# Side-chain swaps at the interface of a designed antibody and a bacterial target

The starting design was an antibody Fv modelled against a bacterial protein annotated as a large polyvalent protein associated domain-containing protein.

Target sequence: MRLNVNPLESVGDVKFGMTREEVRSIFGDAEEFKKDPDDDITTDDFGFCHVFYDEDDRCEAVEIFDAEVFIDGKQVYPIDMEKVIELLPDLEEDDIGPISYERSIGIYAPDDEMESILFGRDGYYD

Starting design: VH: QVQLVQSGAEVKKPGASVKVSCKAFGYTSGDYTQHWVRQAPGQGLEWVGWINLDSGKTNYAQKFQGRVTMTRDTSISTAYMELSRLRSDDTAVYYCARGHKKLFPFIIWGQGTMVTVSS VL: DIQMTQSPSSVSASVGDRVTIACRASESTLLSLNWYQQRPGKAPQLLIYAAKYLNSGVPSRFSGSGSGTDFTLTINSLQPEDFATYYCQQTWDKTYTFGGGTKLEIK

Folding the sequences together gives this model.
Amino acid sequence: MRLNVNPLESVGDVKFGMTREEVRSIFGDAEEFKKDPDDDITTDDFGFCHVFYDEDDRCEAVEIFDAEVFIDGKQVYPIDMEKVIELLPDLEEDDIGPISYERSIGIYAPDDEMESILFGRDGYYD
Amino acid sequence: QVQLVQSGAEVKKPGASVKVSCKAFGYTSGDYTQHWVRQAPGQGLEWVGWINLDSGKTNYAQKFQGRVTMTRDTSISTAYMELSRLRSDDTAVYYCARGHKKLFPFIIWGQGTMVTVSS
Amino acid sequence: DIQMTQSPSSVSASVGDRVTIACRASESTLLSLNWYQQRPGKAPQLLIYAAKYLNSGVPSRFSGSGSGTDFTLTINSLQPEDFATYYCQQTWDKTYTFGGGTKLEIK
Repeated sequence: MRLNVNPLESVGDVKFGMTREEVRSIFGDAEEFKKDPDDDITTDDFGFCHVFYDEDDRCEAVEIFDAEVFIDGKQVYPIDMEKVIELLPDLEEDDIGPISYERSIGIYAPDDEMESILFGRDGYYD
Repeated sequence: QVQLVQSGAEVKKPGASVKVSCKAFGYTSGDYTQHWVRQAPGQGLEWVGWINLDSGKTNYAQKFQGRVTMTRDTSISTAYMELSRLRSDDTAVYYCARGHKKLFPFIIWGQGTMVTVSS
Repeated sequence: DIQMTQSPSSVSASVGDRVTIACRASESTLLSLNWYQQRPGKAPQLLIYAAKYLNSGVPSRFSGSGSGTDFTLTINSLQPEDFATYYCQQTWDKTYTFGGGTKLEIK
């Protein structure tokens, strides 16, 4: 599966700010769970990704596990950590993987191998 | 690397109180909830409650209502659990555990604090 | 409160065996279920979250399945380090109840 991402705006055809129903109409059927059970908002599991929603039940982040992800025609996931750091120079070191605060991009790589990549709305990591 | 370090073992008499601390090291932002879980010798895990480290909001298991108080001091990255009116069946290892809300899901556990209640 | 029932309470197995451990919730938790491993004298460690997703660093011989009320932890090709106690935990309601545990012993 191939996904084109416009940081801060969209993941494939899903745009940040879409309703849960709009997201499901694009990505298909989802199962629900609470990733943080002290929140009342559930996360949608589409298999290849998880979709997170804000207090108004609108898409605020997409975490991708199983897809080839492209920004401006260049593959950014899955690839070697050295290569993604070159492609995304605004990544800053963090405890469990690098984060772009400006573009709301998170890479989960606790052992220097990319396990997932997250794209969020503007200010997601604020 | 995130690490939780708990205060040392405690020996108490019935009717006393104990206050266990849990200090976070290497903490990054986005972790808002810390749990407390206990384990009596040879027994399973029992959830005691949680505290939201940002708001101070708490939620306690029903059997501990009125005896447990959870607090935090964000200036030193430390959370506390105080259990009062101790009984011998409160003898257990008490663990703190913390999730990572915004970055990715994982739970980090402290090393545990043995609390022994004996006459 | 959602009650969690694990079975069996203990199981004996050999290195290389496949083991399954069951967890049943008194009410639906959807996918909001975690599995923990606790080795003797150590704190528990998260193995699986959301019923089926491996925590970072967990070997692929571990897998989780199920949804709603019935959940399974499977360990393929047991290794010596897998002999421990395993706990399920519901994370759907804010009471976070654990199962009673399953002790996995070497045969």

The Fv sat over a charged target loop running from Lys34 to Asp40, with residues numbered sequentially along each chain rather than by an antibody convention. Both antibody chains touched this loop. The light chain also lay along target Glu31 to Phe33, while CDR-H3 reached a more hydrophobic surface formed by target Ile96, Tyr108 and Tyr125. All structures and binding effects were computed, and would require confirmation by experiment. Each variant was built on the working design, the best up to that point, and compared with it.

## Light-chain Ser56Lys

Light-chain Ser56, in CDR-L2, rested against target Tyr108 and Pro110. Its swap to lysine was predicted to weaken binding greatly and was not kept. The complex could not be modelled reliably, so no contacts were available to explain the loss.

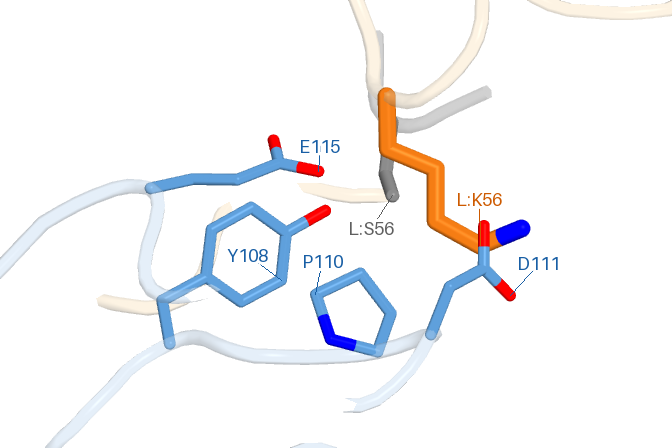
Light-chain Ser56Lys, with the old side chain in gray, the new one in orange, and target Tyr108, Pro110, Asp111 and Glu115 in blue. Only one of the repeated predictions is pictured each time, with dashes for its possible hydrogen bonds; a bond that most other predictions lack is treated as absent in the text.

## Light-chain Ser32Asn and Tyr53Asp

Asparagine replaced light-chain Ser32, which hydrogen-bonded to the backbone of target Lys34, and aspartate replaced light-chain Tyr53, which packed against and hydrogen-bonded to target Asp45 and His50. Predicted affinity decreased sharply, leaving the starting design in place. No dependable binding geometry emerged. A carboxylate near target Asp45 may have been repelled, although the swaps were not tested separately.

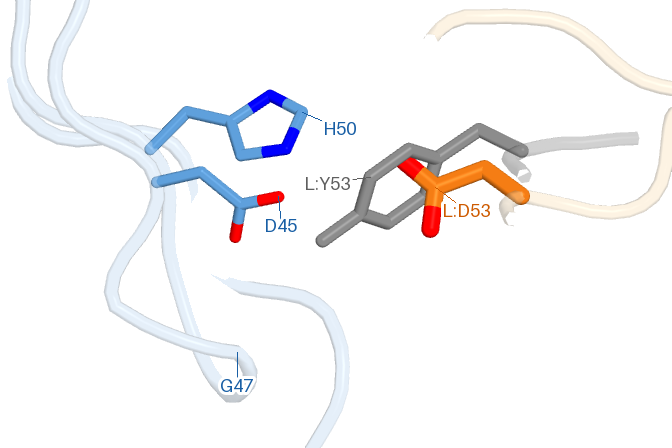
Light-chain Tyr53Asp beside target Asp45, Gly47 and His50.

## Light-chain Tyr96Ser

In CDR-L3, light-chain Tyr96 touched target Pro37 and hydrogen-bonded to the backbone of Asp38. Swapping it for serine gave a far better predicted binder, which became the working design. Serine kept the proline contact without the hydrogen bond, and heavy-chain Phe104 lost contact with target Ile96. A smaller side chain may have let the target loop settle more comfortably between the antibody chains.

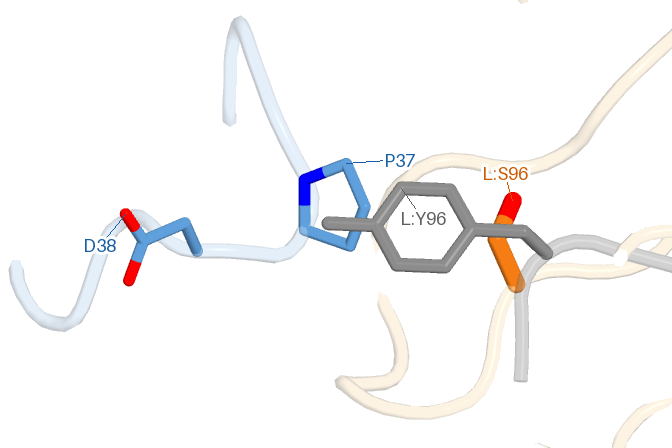
Light-chain Tyr96Ser with target Pro37 and Asp38.

## Heavy-chain Leu103Ile

Heavy-chain Leu103, in CDR-H3, lay against target Ile96, Ile99 and Tyr125, and its backbone hydrogen-bonded to Lys35. With isoleucine there, predicted affinity was essentially unchanged, and leucine stayed. Isoleucine retained only the Ile96 and Tyr125 contacts, suggesting some latitude in how a hydrophobic side chain covered this surface.

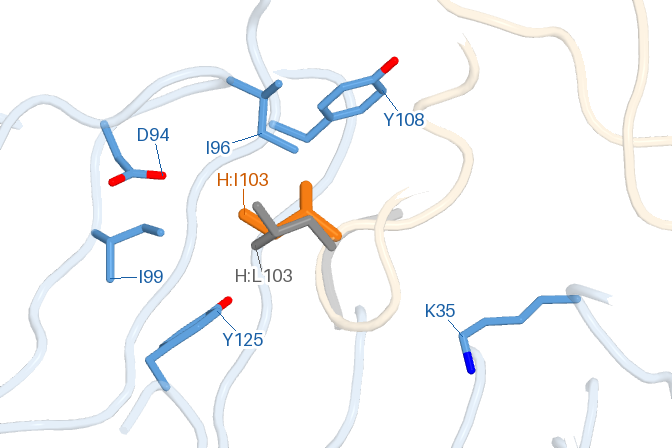
Heavy-chain Leu103Ile among target Lys35, Ile96, Ile99, Tyr108 and Tyr125.

## Light-chain Ser96Met

Light-chain Ser96, in contact with target Pro37, was swapped for methionine. This was predicted to weaken binding, so serine was retained. Methionine still touched the proline, but light-chain Lys52 lost its salt bridge to target Glu31, and light-chain Tyr53 its hydrogen bond to the target Gly47 backbone. With both tyrosine and methionine ranking below serine, the position appeared to suit a small residue.

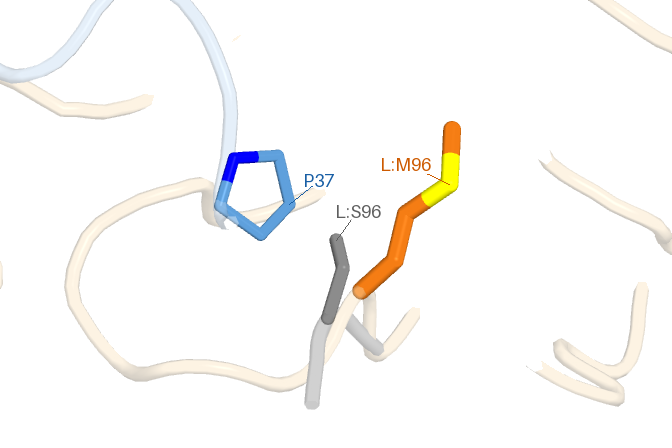
Light-chain Ser96Met next to target Pro37.

## Heavy-chain Asn52Arg and light-chain Ala50Met

Heavy-chain Asn52 in CDR-H2 hydrogen-bonded to target Asp38, and light-chain Ala50 in CDR-L2 touched target Phe33. Swapping them for arginine and methionine, respectively, produced a much poorer predicted binder that was set aside. Arginine formed a salt bridge with Asp38, and methionine reached target His50 as well as Phe33. However, the losses included backbone pairing between light-chain Leu31 and target Glu32, and packing of heavy-chain Phe106 against target Ile96. The added bulk may have displaced other parts of the interface.

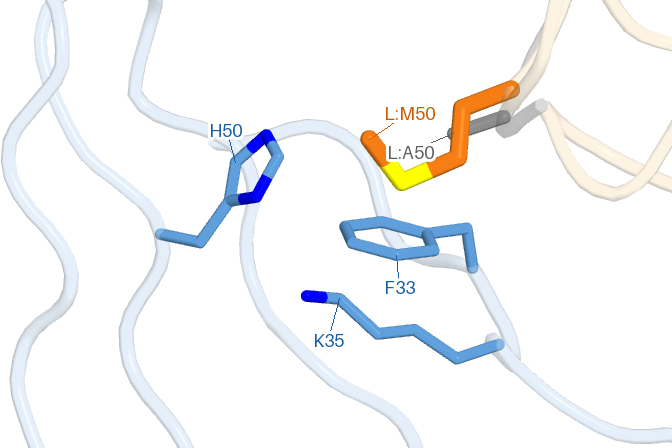
Light-chain Ala50Met with target Phe33, Lys35 and His50.

## Light-chain Leu30Gly

A swap to glycine removed the side chain of light-chain Leu30, which leaned on target Glu32 from CDR-L1. Predicted affinity stayed about level, and the working design was unaltered. Glycine only grazed Glu32, and the links from light-chain Lys52 to target Glu31 and light-chain Tyr53 to target Gly47 disappeared. Those interactions therefore seemed dispensable, and unlikely by themselves to explain the Ser96Met result.

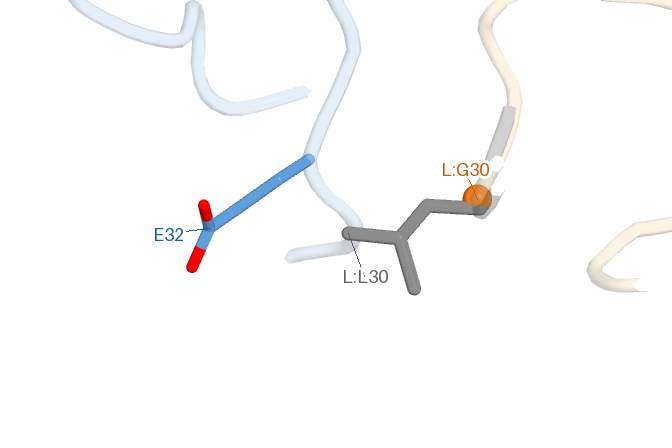
Light-chain Leu30Gly beside target Glu32.

## Heavy-chain Gly26Arg and light-chain Thr91Tyr

Arginine replaced heavy-chain Gly26, which brushed target Asp95. Tyrosine simultaneously replaced light-chain Thr91, which hydrogen-bonded to the target Lys34 backbone and touched Asp36 and Pro37. Predicted affinity decreased, and neither swap was kept. Arginine remained peripheral, while tyrosine lay against target Lys34, Lys35 and Pro37 without the hydrogen bond. Some contacts formed elsewhere, but heavy-chain Thr33 lost its hold on target Asp38 and heavy-chain His35 its bond to Asp36, possibly because the ring crowded the loop.

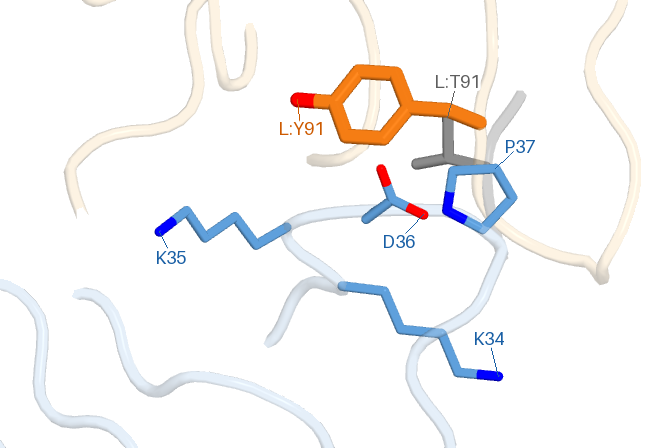
Light-chain Thr91Tyr along target Lys34 to Pro37.

## Heavy-chain Thr33Asn and light-chain Tyr49Val

Heavy-chain Thr33 in CDR-H1 contacted target Asp36 and hydrogen-bonded to Asp38, whereas light-chain Tyr49, in the framework, scarcely reached target His50 and Phe65. Their respective swaps to asparagine and valine were predicted to weaken binding substantially and were discarded. Asparagine bonded to Asp36 instead, valine made no lasting contact, and heavy-chain Phe104 came against target His50 and Phe65. Either altered loop recognition or lost framework support could have been responsible.

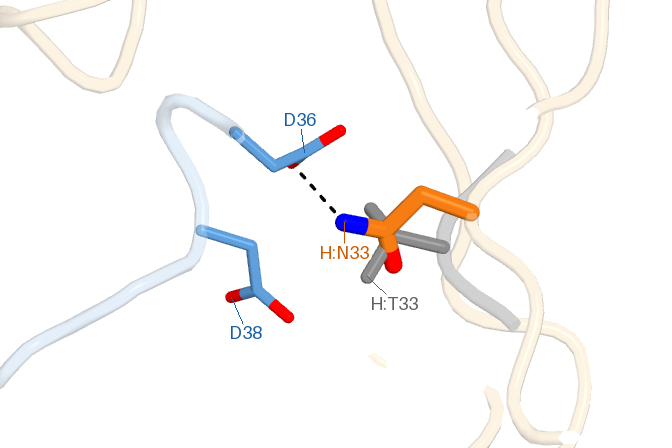
Heavy-chain Thr33Asn with target Asp36 and Asp38.

## Heavy-chain Gly30Thr and light-chain Thr29Ile

Neither heavy-chain Gly30 in CDR-H1 nor light-chain Thr29 in CDR-L1 touched the target consistently. When they became threonine and isoleucine, respectively, predicted affinity increased, and both swaps entered the working design. The new residues also lacked persistent contacts, and light-chain Trp92 lost its backbone hydrogen bond to target Lys34. The contacts did not explain the gain, though an effect on CDR conformation was possible.

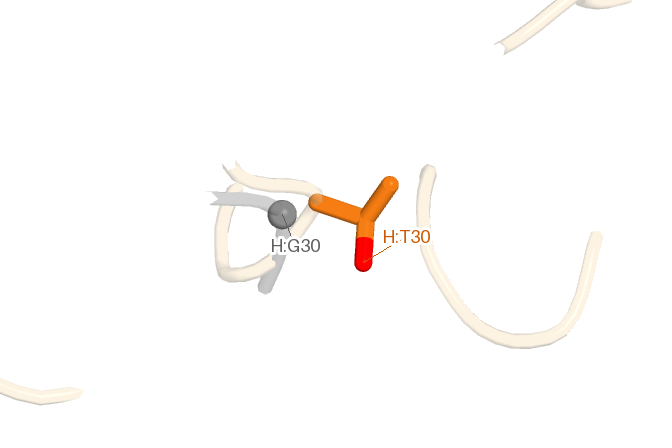
Heavy-chain Gly30Thr, with no target residue near enough to be drawn.

## Heavy-chain Gly26Arg and Lys102Met

Heavy-chain Gly26, at the edge of target Asp95, again became arginine. Methionine also replaced heavy-chain Lys102, which rested on target Tyr124 and hydrogen-bonded to its backbone. The variant was a poorer predicted binder and was not carried forward. Arginine still made only a glancing contact, while methionine touched target Tyr124 and Tyr125 without the hydrogen bond. That loss may have mattered, but so may the arginine, which both unfavorable variants at its position shared.

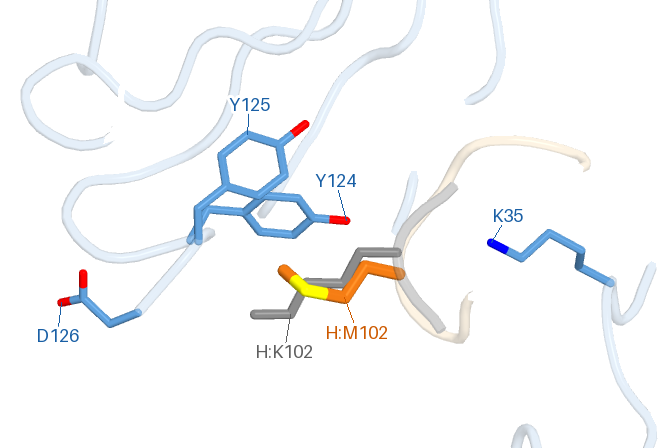
Heavy-chain Lys102Met near target Lys35, Tyr124, Tyr125 and Asp126.

## Heavy-chain Leu103Met and Phe104Gly

In the working design, heavy-chain Leu103 touched target Ile96 and bonded through its backbone to Lys35, while heavy-chain Phe104 lay against target Tyr108. Swapping them for methionine and glycine, respectively, was predicted to strengthen binding, and the pair was adopted. Methionine spread across target Ile96, Ile99, Ile107 and Tyr108, and the glycine backbone hydrogen-bonded to target Lys35 and Glu63. Heavy-chain Phe106 gained contact with Tyr108, which light-chain Ser56 left as it bonded to target Asp111. Removing the ring plausibly let the backbone approach while flexible methionine filled the hydrophobic patch, but neither swap could be credited alone.

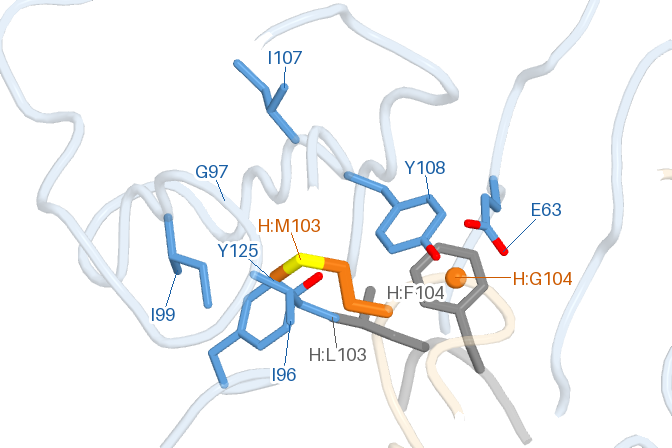
Heavy-chain Leu103Met and Phe104Gly with target Glu63, Ile96, Ile99, Ile107 and Tyr108.

## Heavy-chain Gly104Tyr and light-chain Tyr49Leu

Tyrosine replaced heavy-chain Gly104, the backbone partner of target Lys35 and Glu63, and leucine replaced light-chain Tyr49, which skimmed target His50 and Phe65. Predicted affinity decreased, so the working design stood. The new tyrosine packed against target Phe65 and Tyr108 and kept the Glu63 bond but not that to Lys35, which the leucine now touched. The result fitted a preference for little bulk at heavy-chain position 104, although losing light-chain Tyr49 was another possible cause.

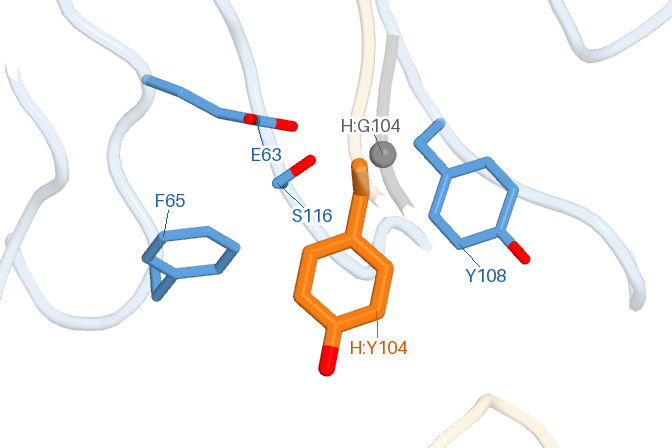
Heavy-chain Gly104Tyr among target Glu63, Phe65, Tyr108 and Ser116.

## Light-chain Ser56Tyr and Thr91Ser

Light-chain Ser56, now hydrogen-bonded to target Asp111 and Glu115, became tyrosine, and light-chain Thr91, engaging target Lys34, Asp36 and Pro37, became serine. The variant was a comparable predicted binder and was not adopted. Tyrosine lay against target Pro110, Asp111 and Glu115, perhaps compensating through packing for the lost hydrogen bonds. Serine preserved the bond to the Lys34 backbone, suggesting that a small hydroxyl-bearing residue sufficed.

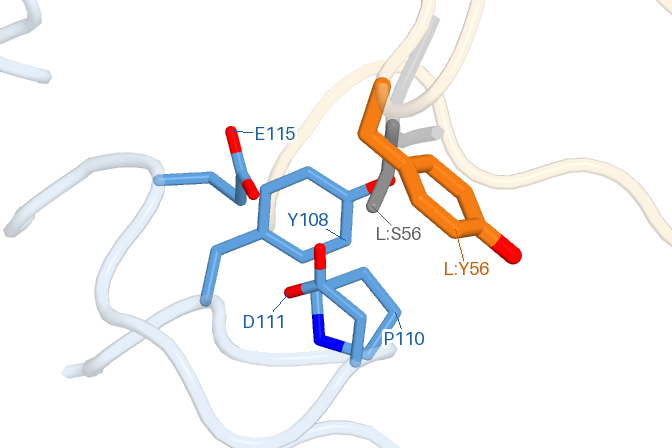
Light-chain Ser56Tyr with target Tyr108, Pro110, Asp111 and Glu115.

## The resulting design and the target's preferences

The best design combined light-chain Thr29Ile and Tyr96Ser with heavy-chain Gly30Thr, Leu103Met and Phe104Gly. It was a far better predicted binder than the start, with a confidently modelled interface.

Final design: VH: QVQLVQSGAEVKKPGASVKVSCKAFGYTSTDYTQHWVRQAPGQGLEWVGWINLDSGKTNYAQKFQGRVTMTRDTSISTAYMELSRLRSDDTAVYYCARGHKKMGPFIIWGQGTMVTVSS VL: DIQMTQSPSSVSASVGDRVTIACRASESILLSLNWYQQRPGKAPQLLIYAAKYLNSGVPSRFSGSGSGTDFTLTINSLQPEDFATYYCQQTWDKTSTFGGGTKLEIK

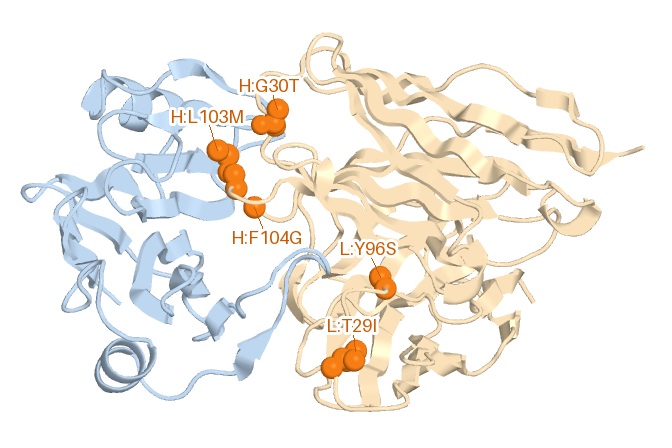
The final complex, with the target in pale blue, the antibody in pale orange and side chains differing from the start as orange spheres.

Around the target's Lys34 to Asp40 loop, the predictions favored compact polar residues, most clearly serine at light-chain position 96. Paired swaps gave more tentative support to threonine or serine at light-chain position 91, and to keeping light-chain Ser32 and heavy-chain Thr33 and Asn52. Heavy-chain Lys101 and light-chain Lys94 complemented the loop's aspartates, while light-chain Lys52 and Tyr53 engaged target Asp45. At the surface around target Ile96 and Tyr108, the favored combination was a flexible hydrophobic residue at heavy-chain position 103 followed by glycine.

The predictions disfavored bulk at light-chain position 96 and lysine at light-chain position 56. Less certainly, they argued against large residues at light-chain positions 50 and 91, an acid at light-chain position 53, arginine at heavy-chain position 26, and loss of light-chain Tyr49 or heavy-chain Lys102. Overall, they favored leaving room for the target loop and its hydrogen bonds over adding local contacts with larger side chains.